Q: What is the target?

A: It is the THUMP domain of ribosomal RNA large subunit methyltransferase K/L from Photobacterium profundum.

Q: The target sequence is: TAYRCCLWTRISSRIIQVLSEFTVRDDMDLYLGAAAINWTEYFSNATRIVVDFNGTNREIRNSQYGAMKVKDAIVDRFTKADLRRPNIDREQPDLRIHMRLSGEKGVLGLDM

The starting design, a 63-residue minibinder, is: QHPHYSFDIFRITVDGRPLEVYVATRPLKKDRIRVYYNGRNMDVPASKDRAGIIANIRRKLNQ

This is the structural model for those sequences.
Amino acid sequence: TAYRCCLWTRISSRIIQVLSEFTVRDDMDLYLGAAAINWTEYFSNATRIVVDFNGTNREIRNSQYGAMKVKDAIVDRFTKADLRRPNIDREQPDLRIHMRLSGEKGVLGLDM
Amino acid sequence: QHPHYSFDIFRITVDGRPLEVYVATRPLKKDRIRVYYNGRNMDVPASKDRAGIIANIRRKLNQ
């Protein structure tokens, strides 16, 4: 399968663990789609994170804005669980959150 | 920034498993609402109350 091939090449390339695929028509879809993932099951609030957002579409025209919306959804998930929010660190993250937007298709995952 | 997104969170049971569902309360076109769960989304018919929305979610998931 693709995962078996990806594990073999992990020594020489990056591996993305896909968490979800959802329709992204607008910024509400982006926020709520990301917020509906239970992020606290994947990492603790001690993890330094960064969101890499690639691509745009008709409604999400700025990838930096898109990255901010995904980050907000993640942080809000920790806050709702009564946890301190994870730190955002572009320079030395422990975990890179990957979002790719192609038309209305959003793919969200972890780049470990 | 998220305060301008109106939504509710439902915790329901589907086939004996708990499921947390985010429900956008702002109507979409043609009396549809968008629901978000476990990183996916889908549209279901709107309903007057919570029980109706849940029934529509269950119906959609049961196909």

Where is the site?

A: It is mainly helical. Target M28, Y31, L32, A35 and A36 offer nonpolar surface, bordered by charged residues including D26, D27, D29, R77 and K80. All structures and outcomes here are computed predictions, not assay results. Each mutant is built on and compared with the reference, the best design so far.

Q: Binder F7 rests on target L32, and binder E20 forms a salt bridge with target R77. Does F7V with E20F hurt binding?

A: Yes, predicted binding suffers badly, and no reliable pose emerges. Losing the ring, the charge pair or both could be responsible.

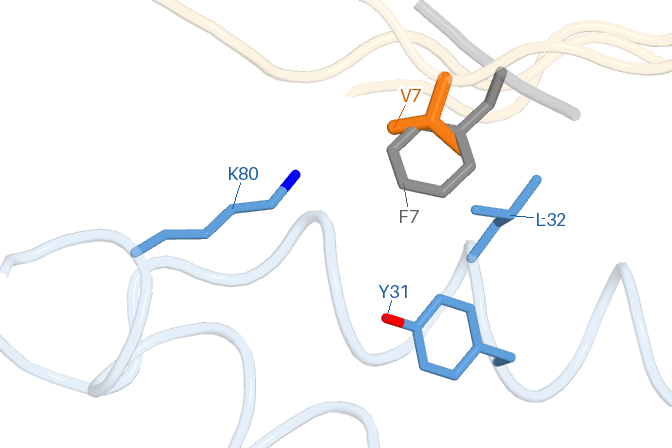
F7V is shown by target Y31, L32 and K80, with the old side chain gray, the new orange and target residues blue. These views use one predicted model apiece and draw its polar contacts as dashes; the discussion ignores those that don't recur across predictions.

Q: Binder R34 pairs with target D29, near the like-charged R25. Binder Y36 hydrogen-bonds to that D29 and touches target L32. Does R34Y with Y36F sacrifice binding strength?

A: Yes, predicted strength falls sharply, and the placement becomes uncertain. Both polar links to target D29 are removed, which may explain it.

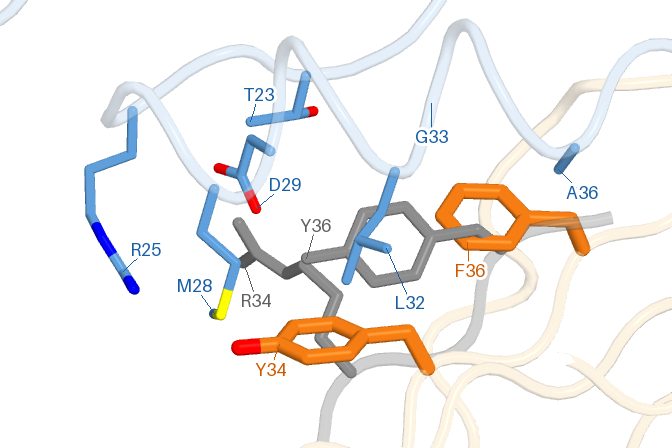
R34Y and Y36F are shown with target R25, D29 and L32.

Q: Binder H2 lies against target Y31, while binder R40 grazes target E21 and F22. Is binding worse or better with H2Q and R40L?

A: Worse, by prediction. Binder Q2 only brushes target K69 and D72, and binder L40 stays as peripheral as the arginine. The lost ring contact may contribute.

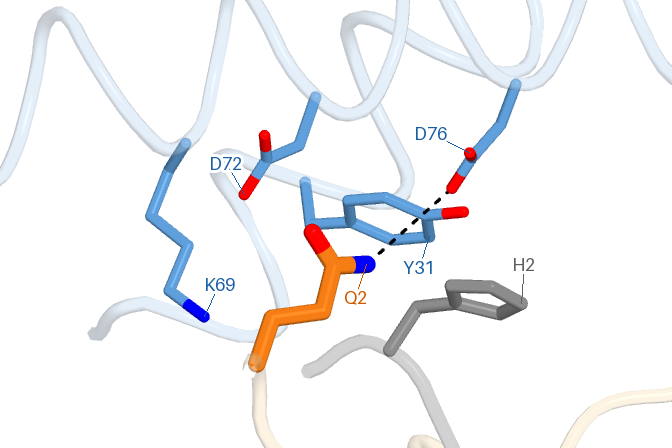
H2Q is shown with target Y31, K69 and D72.

Q: Binder Y37 skims target A36, and binder N41 hydrogen-bonds to the backbone of target T23. Does Y37W with N41I hurt binding?

A: No, it is predicted to help, and this mutant becomes the reference. Binder W37 has no consistent target contact, while binder I41 meets target D29. The pose shifts: binder F7 leaves target L32 for A35, D76 and R77, binder H2 leaves target Y31, and binder Y5 loses its hydrogen bond to target K69. Reseating that phenylalanine may be the benefit, but neither mutation can be credited alone.

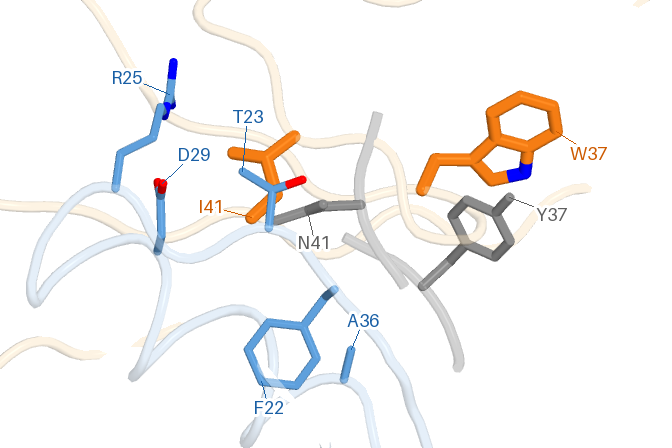
Y37W and N41I are shown with target T23, D29 and A36.

Q: Binder S6 just reaches target Y31, and binder F7 now nestles among target Y31, A35, D76, R77 and K80. Does S6K with F7W sacrifice strength?

A: Yes, the predicted loss is large, with no dependable pose. Tryptophan may overfill that space, though the added lysine could also be responsible.

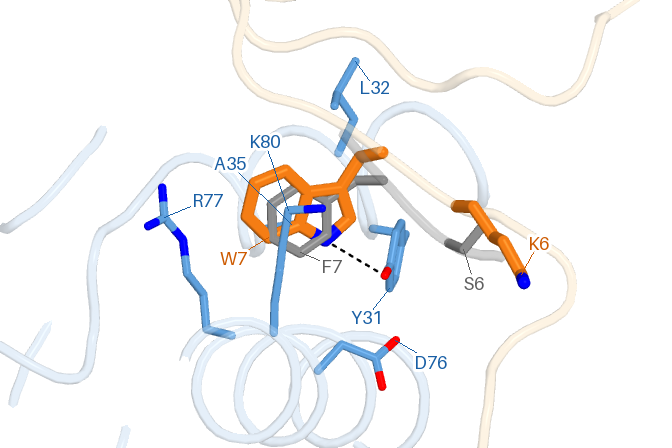
S6K and F7W are shown with target Y31, A35, R77 and K80.

Q: Binder V35 hardly touches target L32. Is binding worse or better with V35I?

A: Better, the prediction says, so V35I joins the reference. Isoleucine makes the same marginal contact, so the interface does not explain the gain. Packing within the binder might.

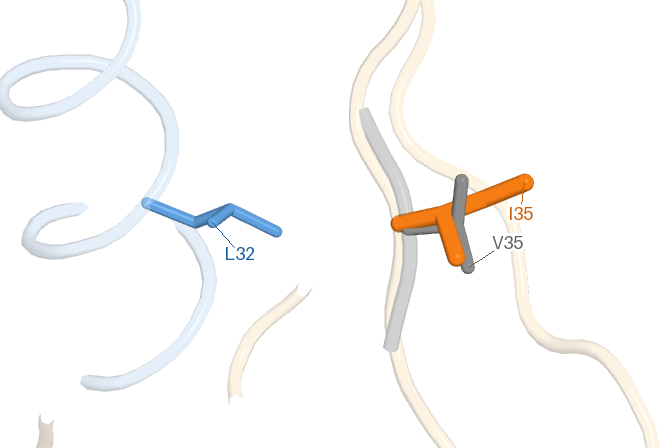
V35I is shown beside target L32.

Q: Does I35L, replacing that lightly touching isoleucine, hurt binding?

A: Yes, predicted binding is far weaker. Binder L35 has no stable target contact, although binder R32 gains a salt bridge to target D26. Leucine's different shape may alter how the strand sits, but the contacts leave the cause unclear.

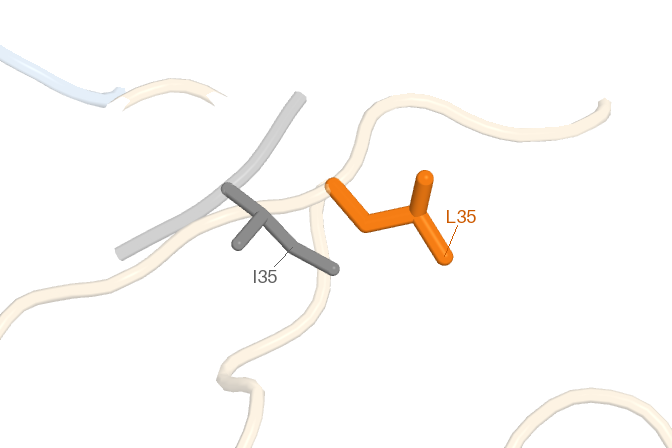
I35L is shown with no target residue near enough to draw.

Q: Binder F7 sits between target Y31 and K80, and binder Y22 covers target A36. Does F7L with Y22W sacrifice strength?

A: No, predicted strength is about preserved, and the reference stays. Binder L7 keeps its backbone hydrogen bond to target K80 but stops packing against R77 and K80. Binder W22 now reaches target R77, perhaps compensating.

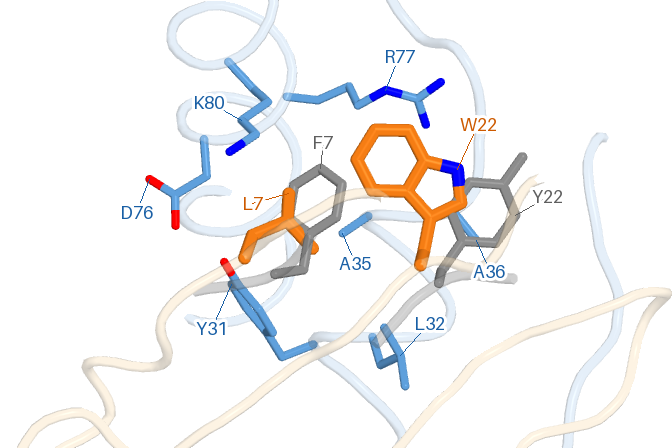
F7L and Y22W are shown with target Y31, A35, R77 and K80.

Q: Binder I9 leans on target K80, and binder Y36 spans target L32, G33 and A36. Is binding worse or better with I9E and Y36W?

A: Much worse, as modelled. Binder E9 merely grazes target R77, and binder W36 loses target G33. Glutamate forms no salt bridge to offset the lost packing, though the bulky tryptophan may share the blame.

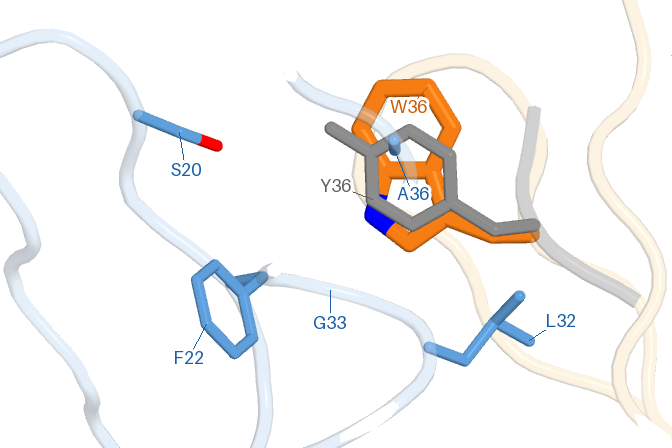
Y36W is shown with target L32, G33 and A36.

Q: Binder Y22 and Y36 both touch target A36. Does Y22F with Y36H hurt binding?

A: Yes, it is expected to hurt. Binder F22 and H36 each contact target L32 and A36, while the G33 contact disappears. These modest changes do not reveal which mutation matters.

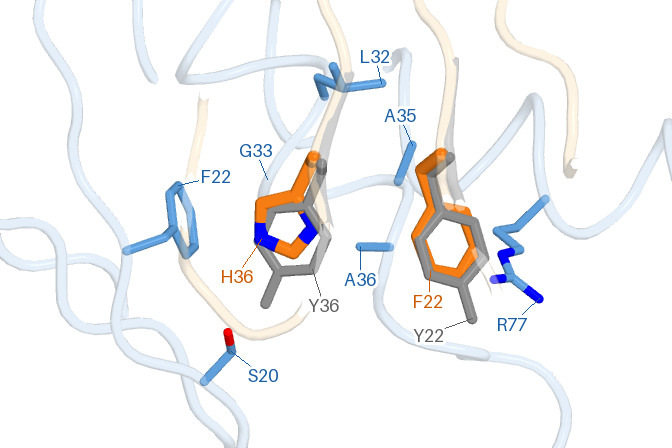
Y22F and Y36H are shown with target L32, G33 and A36.

Q: Does Y22W alone, replacing the tyrosine over target A36, sacrifice strength?

A: Yes, a great deal of predicted strength goes, even though binder W22 keeps target A36 and adds R77. Since it is tolerated alongside F7L, two large rings at binder positions 7 and 22 may crowd each other near target R77.

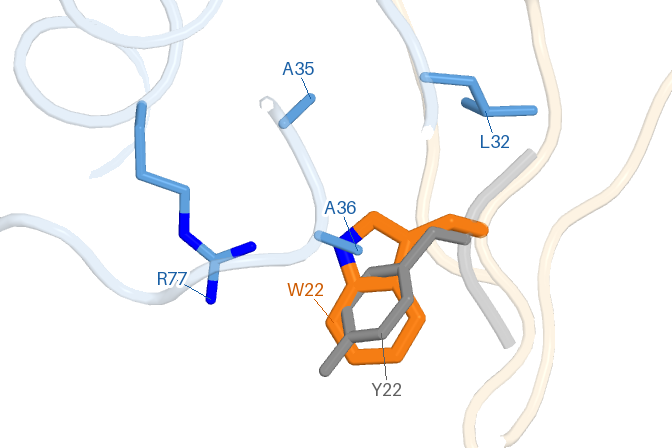
Y22W is shown with target L32, A36 and R77.

Q: Binder H4, in a loop, brushes target K69. Is binding worse or better with H4Y?

A: Far worse, by prediction. The binder adopts a different pose, with its Y4 against target I15, outside the site. An exposed tyrosine may favor a competing placement.

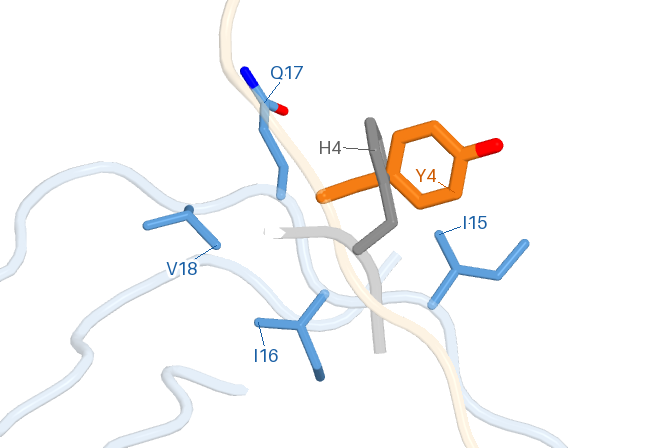
H4Y is shown with target I15, I16, Q17 and V18.

Q: Binder R34 now bridges target D26 and D29 and lies along M28 and L32. Does R34N hurt binding?

A: Yes, severely in the prediction, which finds no convincing pose. Asparagine is short and neutral, so it probably replaces neither the salt bridges nor the packing of arginine's long stem.

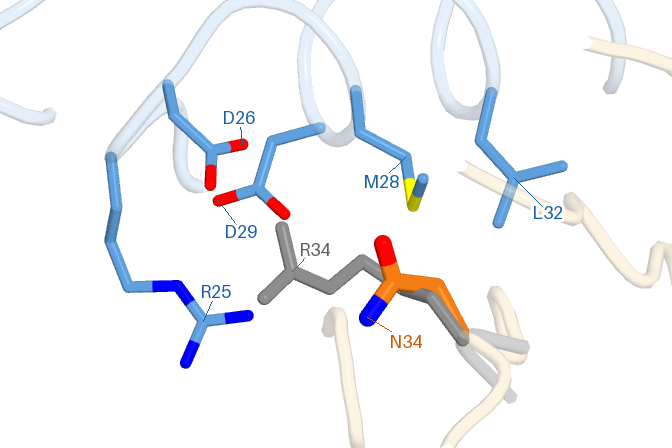
R34N is shown with target D26, M28, D29 and L32.

Q: Binder Y22 contacts target A36, while binder I57, in the helix, makes no lasting target contact. Does Y22W with I57V sacrifice strength?

A: Yes, predicted strength drops steeply, and the pose is unresolved. Y22W already fares poorly alone, and trimming the helix residue offers no rescue.

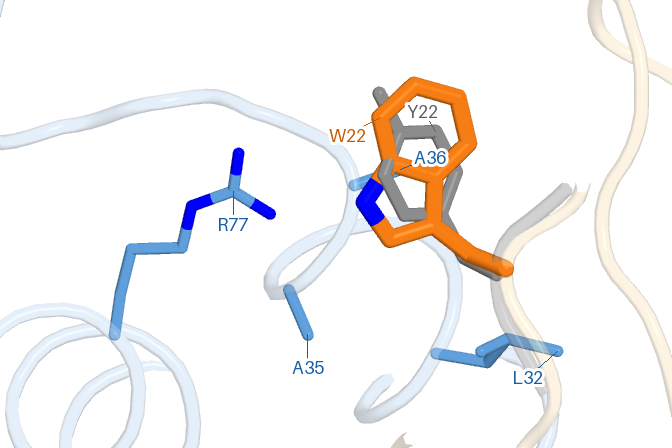
Y22W is shown with target A35, A36 and R77.

Q: Binder Y5 hydrogen-bonds to target D27 and Y31 and touches M28 and K69. Binder R34 pairs with target D26 and D29. Is binding worse or better with Y5M and R34G?

A: Much worse, as computed. Binder M5 retains most of the packing but loses the hydrogen bonds and target K69, while binder G34 forms no salt bridges. Given R34N, losing arginine may suffice, so methionine's effect is uncertain.

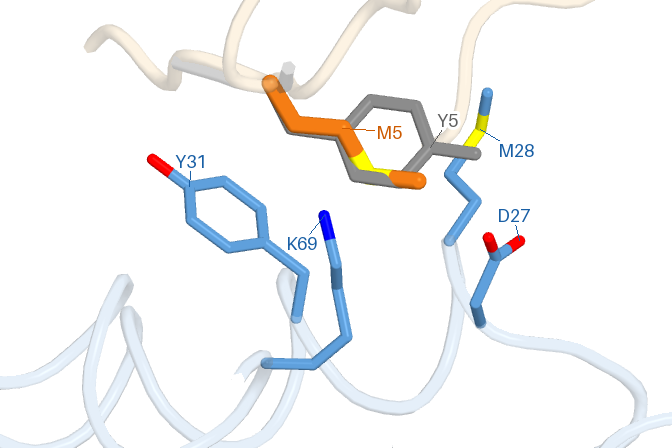
Y5M is shown with target D27, M28, Y31 and K69.

Q: Binder Y36 lies over target L32, G33 and A36, and binder I41 touches target F22 and D29. Does Y36N with I41N hurt binding?

A: No, predicted binding improves, and both mutations enter the reference. Binder N36 still contacts target L32 and A36. The restored binder N41 hydrogen-bonds to the backbone of target T23 and to both backbone and side chain of D29. Binder P27 also gains target M28, while binder A24 loses target L32. An amide plausibly suits this polar edge better than isoleucine, though the two mutations are not separated.

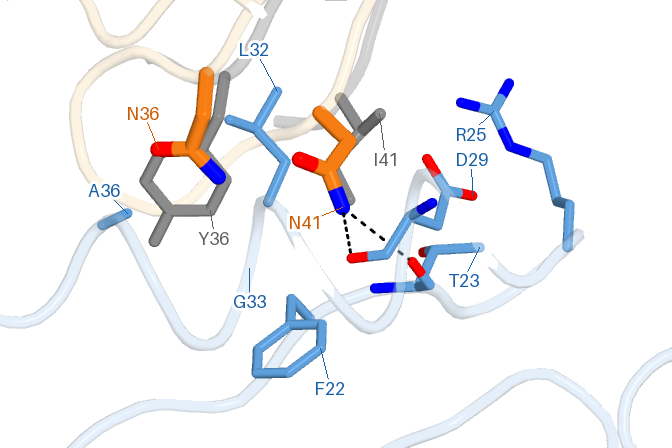
Y36N and I41N are shown with target T23, D29, L32 and A36.

Q: Binder I35 still only skims target L32. Does I35F sacrifice strength?

A: No, predicted strength is essentially unchanged, and the reference keeps isoleucine. Binder F35 is just as marginal, while binder R34 gains packing on target D29 and binder D43 pairs with target R25. With phenylalanine tolerated and leucine not, size alone cannot explain this position.

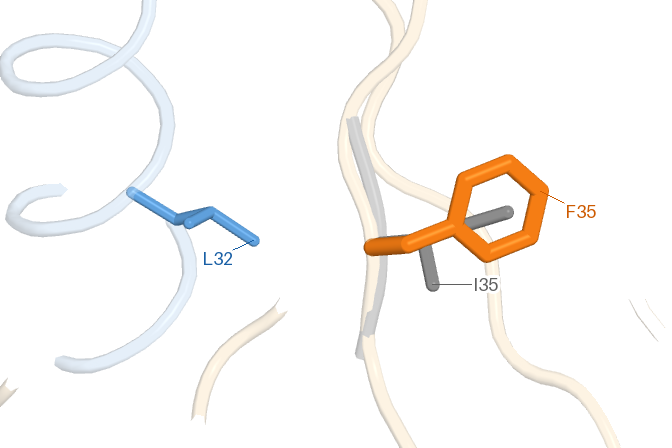
I35F is shown beside target L32.

Q: Binder F7 fills its hollow between target Y31 and K80, and binder A24 touches target M28. Is binding worse or better with F7L and A24G?

A: Far worse, according to the prediction. Binder L7 makes backbone hydrogen bonds to target Y31 and K80 but packs only against A35. Binder G24 scarcely reaches target M28, and binder P27 loses it. Shrinking both side chains probably leaves gaps, and glycine may also loosen the strand.

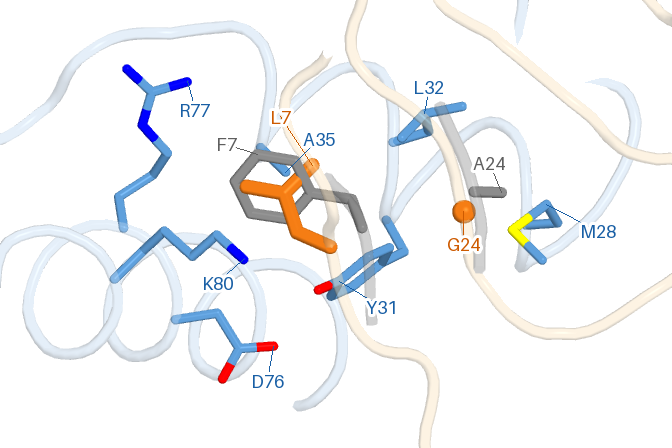
F7L and A24G are shown with target M28, Y31, A35 and K80.

Q: Which design is best overall?

A: The one carrying V35I, Y36N and Y37W, with position 41 back to asparagine. It is predicted to bind far better than the start, with a confidently modelled interface.

Its sequence is: QHPHYSFDIFRITVDGRPLEVYVATRPLKKDRIRINWNGRNMDVPASKDRAGIIANIRRKLNQ

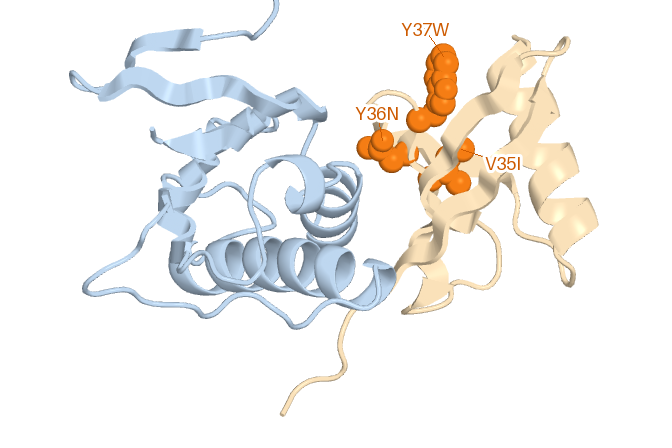
The final complex shows the target in pale blue, the binder in pale orange and side chains differing from the start as orange spheres.

Q: What does this target want from a binder?

A: The predictions favor a long, positive side chain at binder position 34, where arginine reaches target D26 and D29. They favor phenylalanine at 7, among target Y31, A35, R77 and K80, and tyrosine at 5 for packing and a hydrogen bond to target D27. Binder Y22 covers target A36, binder A24 and P27 cover target M28, and binder D8 and I9 meet target K80 with charge and nonpolar packing. Asparagines at 36 and 41 are favored as a pair, and isoleucine or phenylalanine suits 35.

The predictions argue against removing binder R34, putting tryptophan at 22 while F7 remains, shrinking 7 and 24 together, or using leucine at 35 or tyrosine at 4.